# Reshaping a nanobody against a TRAM domain-containing protein

The target, a TRAM domain-containing protein from Sphingomonadaceae: MDERLKTLQAQIIADQLAFNQATVGKRTRVLIEKPGRKPGQLVGKSPWLQSVHVYADGARIGDMIDVDIVSAGPNSLAGELTTRKEAA

The starting nanobody, numbered sequentially rather than by an antibody scheme: QVQLQESGGGLVQAGGSLRLSCAASERISDIYTMGWFRQGPGKEREFAAAIRWSGGRTYYADSVKGRFTISRDNDKNTVYLQMNSLKPDDTAVYYCAAGVILGAVYATDEDFYAYWGQGTQVTVSS

Predicted complex (target, then binder):
Amino acid sequence: MDERLKTLQAQIIADQLAFNQATVGKRTRVLIEKPGRKPGQLVGKSPWLQSVHVYADGARIGDMIDVDIVSAGPNSLAGELTTRKEAA
Amino acid sequence: QVQLQESGGGLVQAGGSLRLSCAASERISDIYTMGWFRQGPGKEREFAAAIRWSGGRTYYADSVKGRFTISRDNDKNTVYLQMNSLKPDDTAVYYCAAGVILGAVYATDEDFYAYWGQGTQVTVSS
Repeated sequence: MDERLKTLQAQIIADQLAFNQATVGKRTRVLIEKPGRKPGQLVGKSPWLQSVHVYADGARIGDMIDVDIVSAGPNSLAGELTTRKEAA
Repeated sequence: QVQLQESGGGLVQAGGSLRLSCAASERISDIYTMGWFRQGPGKEREFAAAIRWSGGRTYYADSVKGRFTISRDNDKNTVYLQMNSLKPDDTAVYYCAAGVILGAVYATDEDFYAYWGQGTQVTVSS
């Protein structure tokens, strides 16, 4: 019993990490929720409720912004502002 | 699942050199960045160096630039940290880490490294 539960939990954790890593290279909308730990850094949520860190000087809490995902950790994503399509 | 194992730590006198190795259990993907972090006595863990597996671009903390060199050996699935001109302030547990990181500013942030070794102790005596 305990071994089966541990195996399932490990698979769930691995699937979450794989999902985060598969997001790298994609664009997503991010709802800005709070400042991050570093100057100019903000943290928000993707539509899939992933935490997304981004340097977005000028964005405010409550803004919905487009972010290109460039990094993925076990608990969060990191992105860059979309520069090519923001004027459209 | 990538497993990382550090080696090469030890005791060395100030001014000396050590080379750390970090062997990966599987072939390292081209999308990975490999990094070294360190935690000194009474300090928070901090970034030391990183290398993009593809292309070999390197990143260094200001405190180690010019003294430490990160490199990789694709055939051995191994990343190295050559540490020269060691100072007592370099005393720390050194951790190897791996993550999917494309942006340079994020290579210094431990939150984006998914896989970690157990650490190897480096002690620099005066």

Every structure and outcome here is a computed prediction, and none has been confirmed by experiment.

## Phe112His + Tyr115Thr

Does Phe112His + Tyr115Thr make the nanobody a better binder in the model? No, it is predicted to be a worse one.

Both swaps trade large aromatic side chains in CDR3, the nanobody's third binding loop, for smaller, more polar ones. Neither the starting design nor this variant can be placed reliably on the target, so contacts cannot explain the drop. The start remains the best design so far.

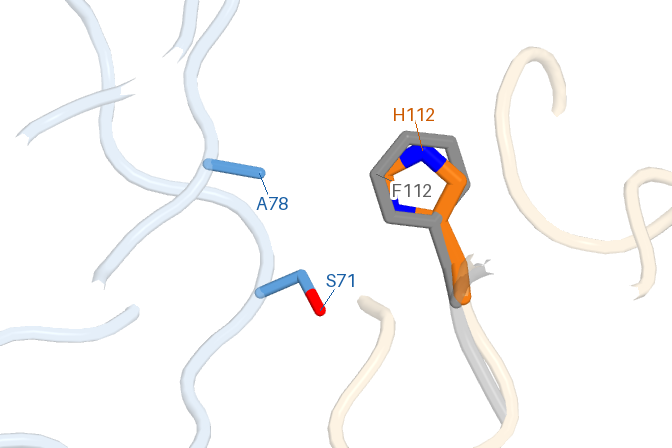
Phe112His with the target's Ser71 and Ala78, the old binder laid onto the new pose; in close-ups the old side chain is gray, the new one orange and target residues blue. These views use one predicted model apiece and draw its polar contacts as dashes; the discussion ignores those that don't recur across predictions.

## Leu102Phe + Tyr115Arg

Which way does Leu102Phe + Tyr115Arg shift predicted affinity? Downward.

CDR3 gains a ring at one position and exchanges a ring for a positive charge at another. The pose is still uncertain, and neither swap can be singled out as the cause. Both are dropped.

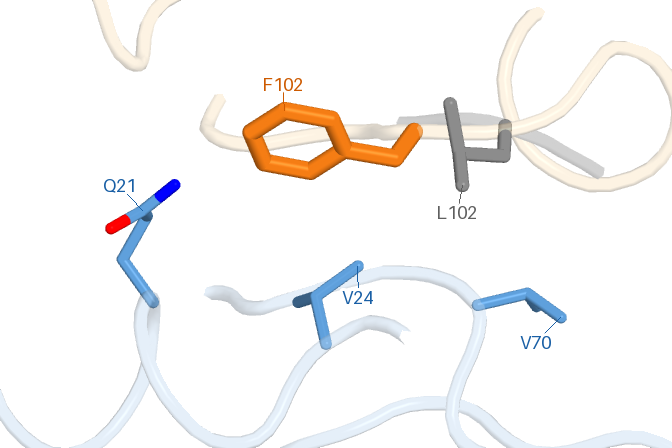
Leu102Phe with the target's Gln21, Val24 and Val70.

## Val100Phe

True or false: Val100Phe is predicted to favor binding. False; it is expected to disfavor it.

This CDR3 position stays hydrophobic but becomes much bulkier. The ring may be too large, though there is no dependable pose to check that against. The binder keeps Val100.

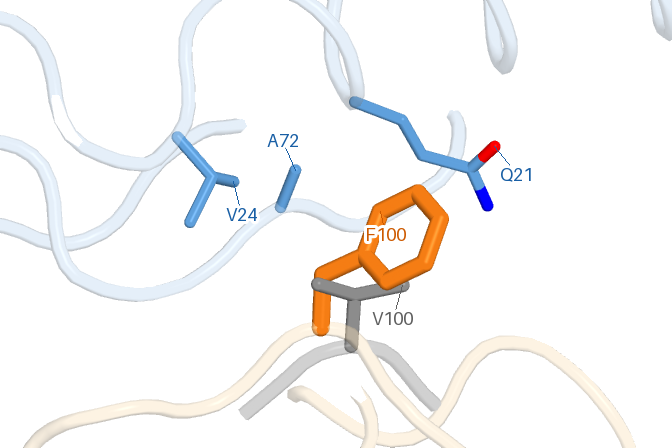
Val100Phe with the target's Gln21, Val24 and Ala72.

## Leu102Met

Does Leu102Met show higher predicted affinity than the best design so far? No, the two are comparable.

Methionine is about as large as leucine and similarly greasy, so this is a mild change. The binding mode remains unresolved, and Leu102 stays.

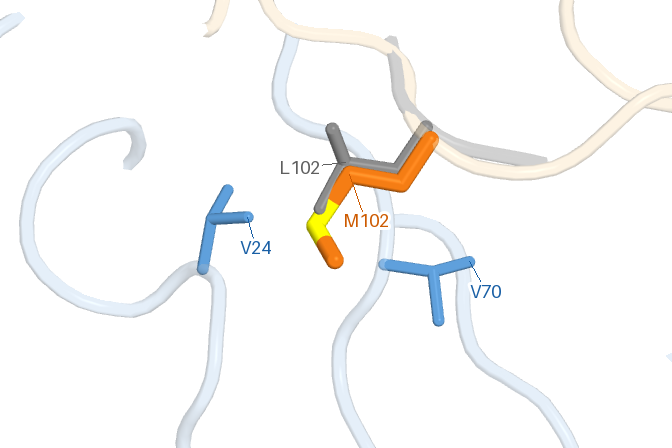
Leu102Met with the target's Val24 and Val70.

## Val100Pro + Tyr113Ser

Would Val100Pro + Tyr113Ser make modelled binding worse or better? Worse.

Proline restricts the CDR3 backbone and removes an amide hydrogen, while serine gives up a large aromatic surface. Either could matter, but the uncertain poses offer no explanation. Neither swap is kept.

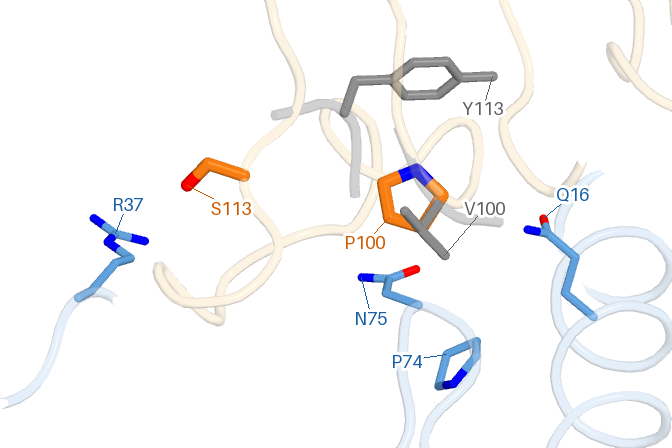
Val100Pro + Tyr113Ser with the target's Gln16, Arg37, Pro74 and Asn75, the old binder laid onto the new pose.

## Thr108Ile

What does Thr108Ile do to predicted binding? It leaves it essentially unchanged.

The new CDR3 isoleucine makes no consistent contact with the target, so its added hydrophobic surface appears to go unused. The starting sequence is still the best design so far.

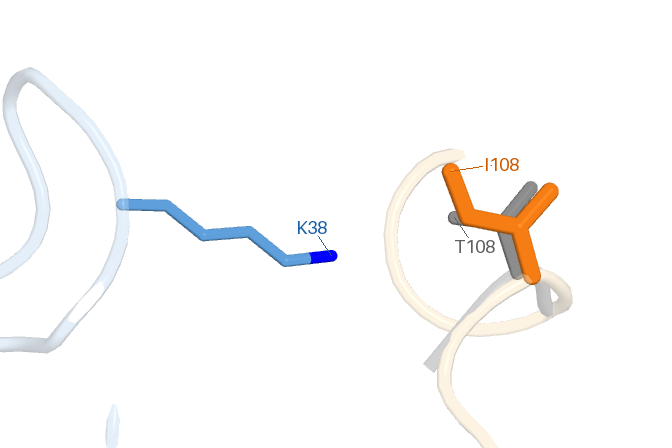
Thr108Ile with the target's Lys38.

## Ile31Arg

Is Ile31Arg predicted to make a better binder? Yes, a far better one.

With isoleucine at this CDR1 position, the nanobody has no well-defined place on the target. With arginine it does, and the new side chain hydrogen bonds to the backbone of the target's Gln21 and Val24, at a helix and the adjoining loop. Arginine is long and tipped with hydrogen-bond donors that suit exposed carbonyl oxygens, so it plausibly provides an anchor that isoleucine cannot. This variant becomes the best design so far.

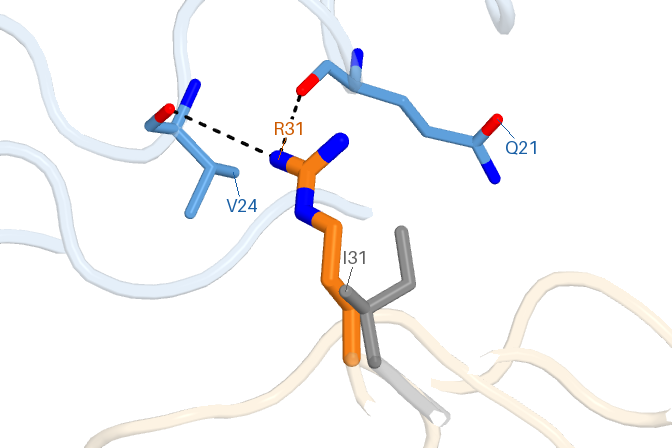
Ile31Arg with the target's Gln21 and Val24.

## Ala114Ile

In which direction does Ala114Ile move predicted affinity? Sharply downward.

Ala114, in CDR3, rests against the target's helical Leu17. Isoleucine might seem a natural partner for a leucine, yet the variant loses its defined pose. The likely reading is that a methyl group fits here and a larger, branched side chain does not. Ala114 stays.

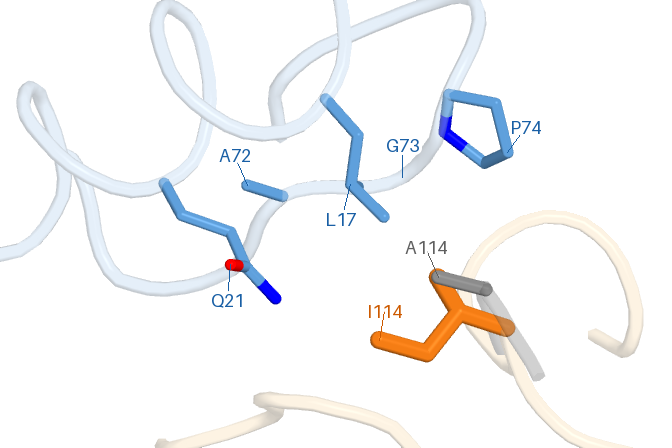
Ala114Ile with the target's Leu17, Gln21, Ala72, Gly73 and Pro74.

## Val100Arg

True or false: the model favors Val100Arg over the best design so far. False; it is predicted to weaken binding greatly.

The binder's Val100 nestles against the target's Gln21 and Val24, while its backbone hydrogen bonds to that of the target's Ala72. With arginine, no reliable pose remains. Together with the phenylalanine result, this suggests a snug site suited to a compact, nonpolar side chain. The swap is discarded.

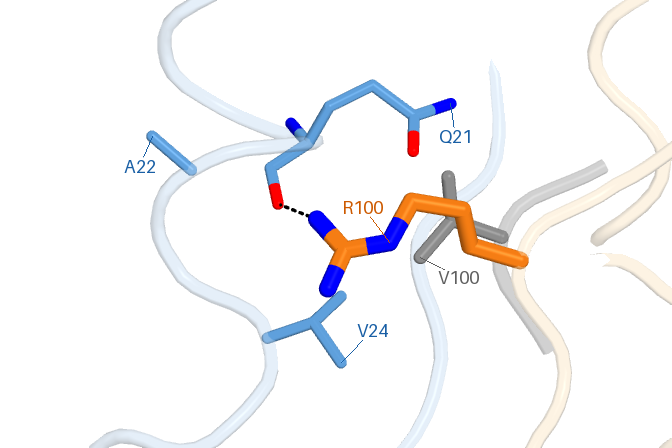
Val100Arg with the target's Gln21, Ala22 and Val24.

## Tyr115Gly

Does Tyr115Gly enhance predicted affinity? No, it diminishes it.

Tyr115 in CDR3 lies against the target's Leu17 and hydrogen bonds to Gln21 on the same helix. Glycine maintains neither contact. The backbone of the binder's Leu102 also loses its hydrogen bond to the target's Ser71, hinting that the tyrosine helps steady the rest of the loop. Tyr115 is retained.

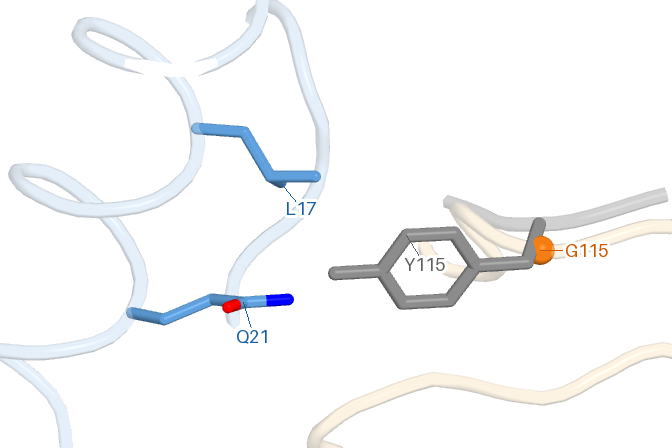
Tyr115Gly with the target's Leu17 and Gln21.

## Ile101Tyr + Gly103Phe

Would Ile101Tyr + Gly103Phe leave predicted binding worse or better? Much worse.

In the best design so far, Ile101 leans on the target's Ser71, and Gly103 only grazes the target's Val70, Ser71 and Glu80. With two new rings, the nanobody no longer settles into a clear pose. Crowding against the target's strands is plausible, but either swap or both could be responsible. Neither is carried forward.

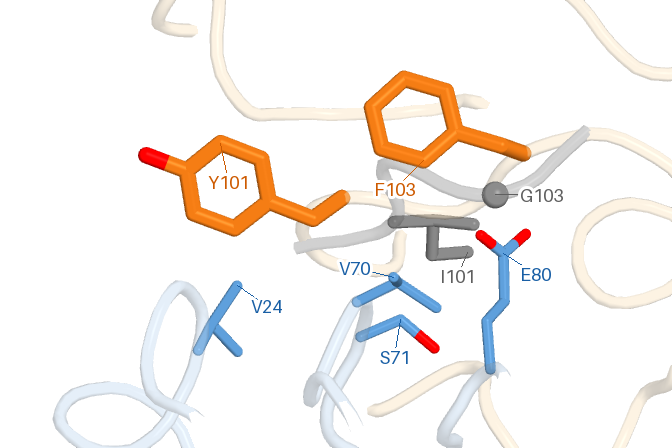
Ile101Tyr + Gly103Phe with the target's Val24, Val70, Ser71 and Glu80.

## Tyr106Arg

How does predicted binding respond to Tyr106Arg? It is severely impaired.

Tyr106 in CDR3 spreads across the target's Tyr55, Val70, Ser71 and Ala78 and hydrogen bonds to the backbone of Gly79. The arginine variant cannot be positioned with confidence. Arginine can donate hydrogen bonds too, but a flexible, charged chain is probably a poor substitute for a ring on this largely nonpolar patch. Tyr106 stays.

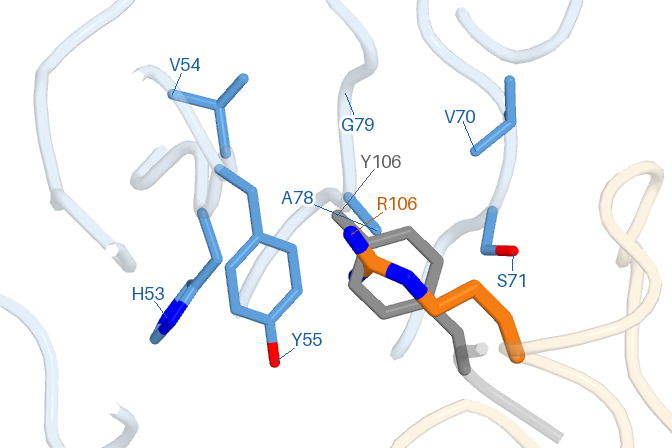
Tyr106Arg with the target's His53, Val54, Tyr55, Val70, Ser71, Ala78 and Gly79.

## Gly103Ala

Does Gly103Ala make for a better binder in the model? Yes, it does.

Where glycine merely brushes the surface, alanine's methyl group sits against the target's Val70. It probably fills a small gap, and may also stiffen the loop. The gain comes even though the binder's Asp109 loses a salt bridge to the target's Lys38. Ala103 joins Arg31 in the best design so far.

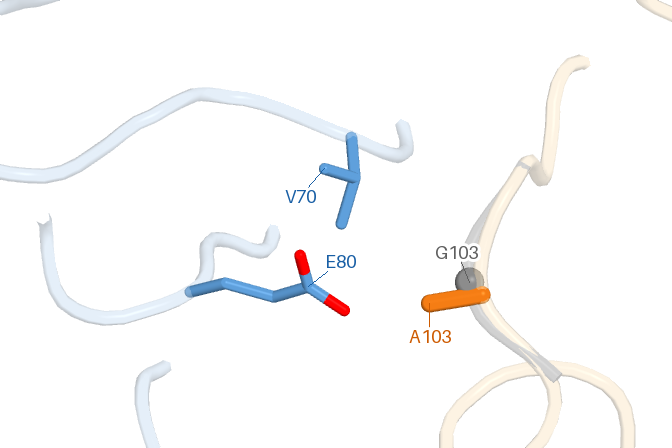
Gly103Ala with the target's Val70 and Glu80.

## Leu102Lys

Which way does Leu102Lys push predicted affinity? Neither way; it stays about the same.

Like leucine, lysine lies against the target's Val24 and Val70, and the binder's backbone here still hydrogen bonds to the target's Val70 backbone and to Ser71. Lysine's hydrocarbon stem can presumably stand in for leucine while its charge stays in water. Methionine's similar showing fits that reading. With nothing gained, Leu102 remains.

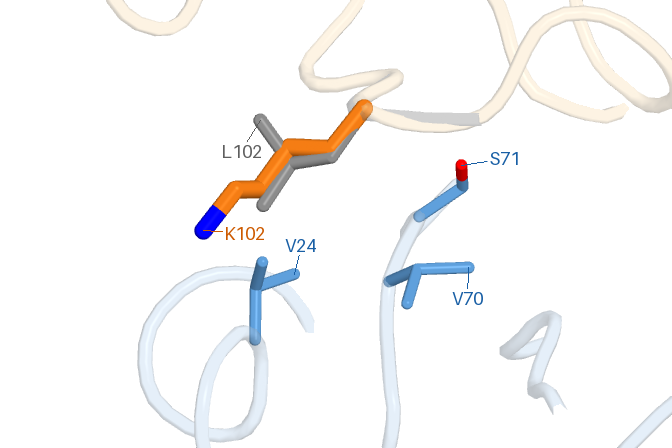
Leu102Lys with the target's Val24, Val70 and Ser71.

## Phe112Asn

True or false: Phe112Asn is expected to help binding. False; it is predicted to hurt it badly.

The binder's Phe112 covers the target's His53, Ala72, Ser76, Leu77 and Ala78. Asparagine touches only the target's Ser71, with which it forms a hydrogen bond. Elsewhere, the binder's Leu102, Ala103 and Val105 lose contacts with the target's Ser71, Val70 and Tyr55, respectively.

The salt bridge from Asp109 to the target's Lys38 returns but does not compensate. Asparagine seems too short to span the patch, and the swap is dropped.

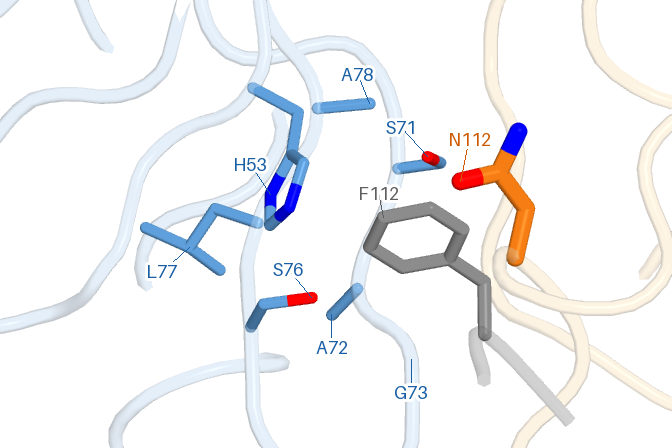
Phe112Asn with the target's His53, Ser71, Ala72, Gly73, Ser76, Leu77 and Ala78.

## Val105Trp

Is predicted affinity higher with Val105Trp than in the best design so far? No, it is much lower.

Val105 in CDR3 rests on the target's Tyr55, whereas tryptophan lies against the target's Glu80 instead. Trading a nonpolar partner for a charged one is probably a poor bargain. The binder's Asp109 regains the target's Lys38 and Phe112 picks up the target's Ser71, but these extra contacts do not rescue the variant. Val105 is kept.

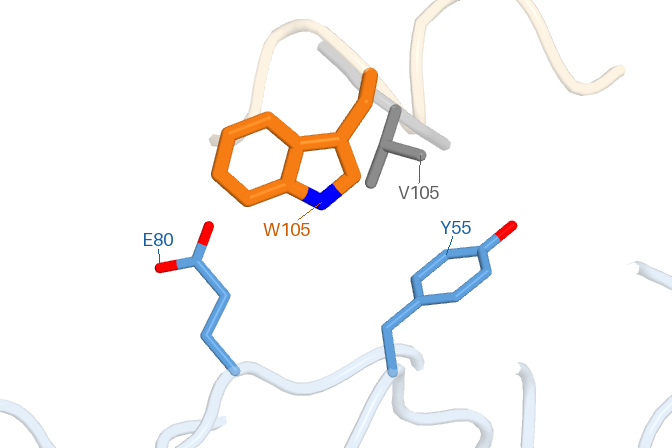
Val105Trp with the target's Tyr55 and Glu80.

## Val100Ile + Thr108Asp

Would Val100Ile + Thr108Asp make the nanobody worse or better at binding, as modelled? Better.

Ile100 preserves valine's contacts with the target's Gln21 and Val24 and its backbone hydrogen bond to Ala72, while adding one carbon. Thr108 hardly reaches the target's Lys38, but the negatively charged Asp108 forms a salt bridge with it. The binder's Phe112 also gains contact with the target's Ser71.

A closer fit and a complementary charge are both reasonable explanations, and neither swap is tested alone. Both enter the best design so far.

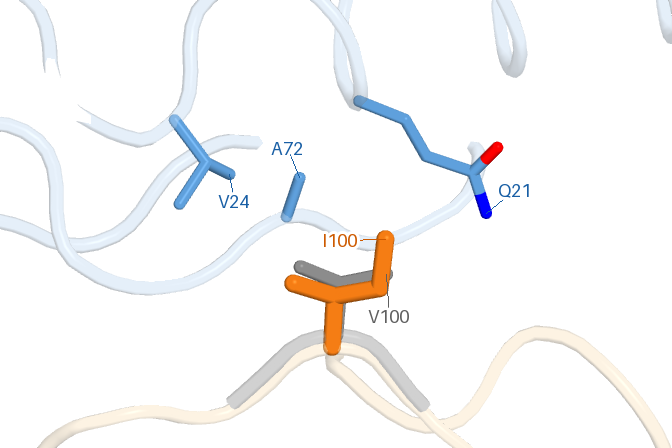
Val100Ile with the target's Gln21, Val24 and Ala72.

## Ile100Glu + Tyr106Phe

What is the predicted effect of Ile100Glu + Tyr106Phe on binding? A large loss.

Glutamate puts a charge where Ile100 meets the target's Gln21 and Val24. Phenylalanine keeps the ring of Tyr106 but lacks the hydroxyl, which in the best design so far hydrogen bonds to the backbone of the target's His53 and Gly79. The variant has no trustworthy pose, and the two effects cannot be separated. Both swaps are left behind.

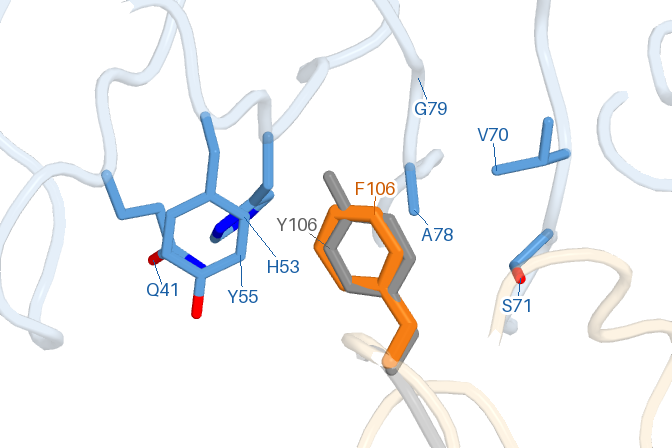
Tyr106Phe with the target's Gln41, His53, Tyr55, Val70, Ser71, Ala78 and Gly79.

## Phe112Gln

Does Phe112Gln yield a better binder in the model? No, it is about the same.

Glutamine gives up much of the ring's packing but still touches the target's Ser71 and Ala78. It also hydrogen bonds to the target's Ser71 and Ser76 and to the backbone of Ala72 and Gly73. The binder's Ala114 loses contact with the target's Pro74.

Being one carbon longer than asparagine may let glutamine reach enough polar partners to offset the missing ring, although the two are tested in slightly different designs. Phe112 stays.

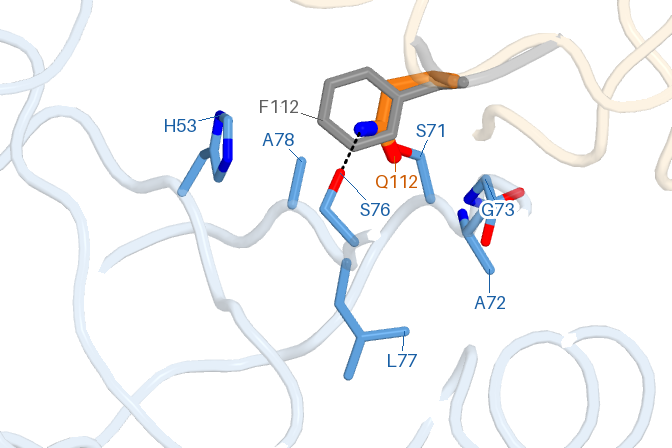
Phe112Gln with the target's His53, Ser71, Ala72, Gly73, Ser76, Leu77 and Ala78.

## The final design

The best design overall carries Ile31Arg + Val100Ile + Gly103Ala + Thr108Asp: QVQLQESGGGLVQAGGSLRLSCAASERISDRYTMGWFRQGPGKEREFAAAIRWSGGRTYYADSVKGRFTISRDNDKNTVYLQMNSLKPDDTAVYYCAAGIILAAVYADDEDFYAYWGQGTQVTVSS

It is predicted to bind far better than the starting nanobody, though confidence in its modelled interface is only moderate.

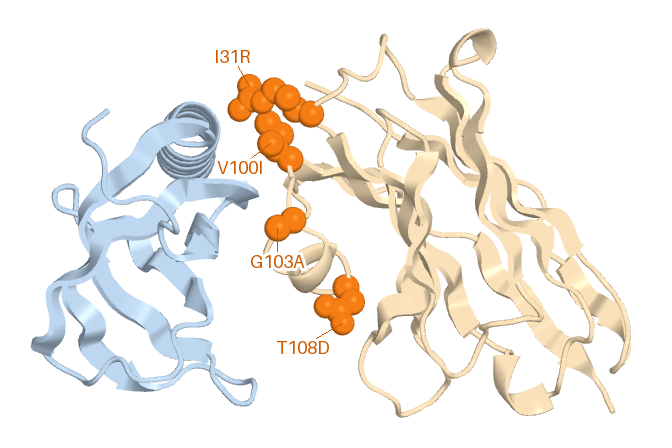
The whole final complex, with the target in pale blue, the binder in pale orange and the side chains that differ from the start as orange spheres.

## What this target wants from a binder

The predictions favor a CDR3 laid along the target's strands and anchored from CDR1 by Arg31, which in the final design hydrogen bonds to the backbone of the target's Gln21. Binder positions 100 and 102 pair their backbones with the target's Ala72 and Val70, and Ile101 between them rests on the target's Ser71. Position 100 suits valine or isoleucine, while 102 tolerates leucine, methionine or lysine.

Small nonpolar side chains are favored at binder positions 103, 105 and 114, facing the target's Val70, Tyr55 and Leu17, respectively. Tyrosine suits 106, where it both packs and hydrogen bonds, and 115, against the target's helix. Position 112 does well with either phenylalanine's broad packing or glutamine's hydrogen bonds.

The binder's Asp108 and Asp111 meet the target's Lys38 and Arg37, though neither salt bridge is tested in isolation. A salt bridge is no guarantee, since the one from Asp109 appears in variants that fare much worse.

The predictions argue against a ring or a charge at binder position 100, added bulk at 105 or 114, and paired rings at 101 and 103. They also disfavor arginine at 106, asparagine at 112 and glycine at 115. Once the nanobody has a defined pose, the modelled gains come from small changes that preserve its fit.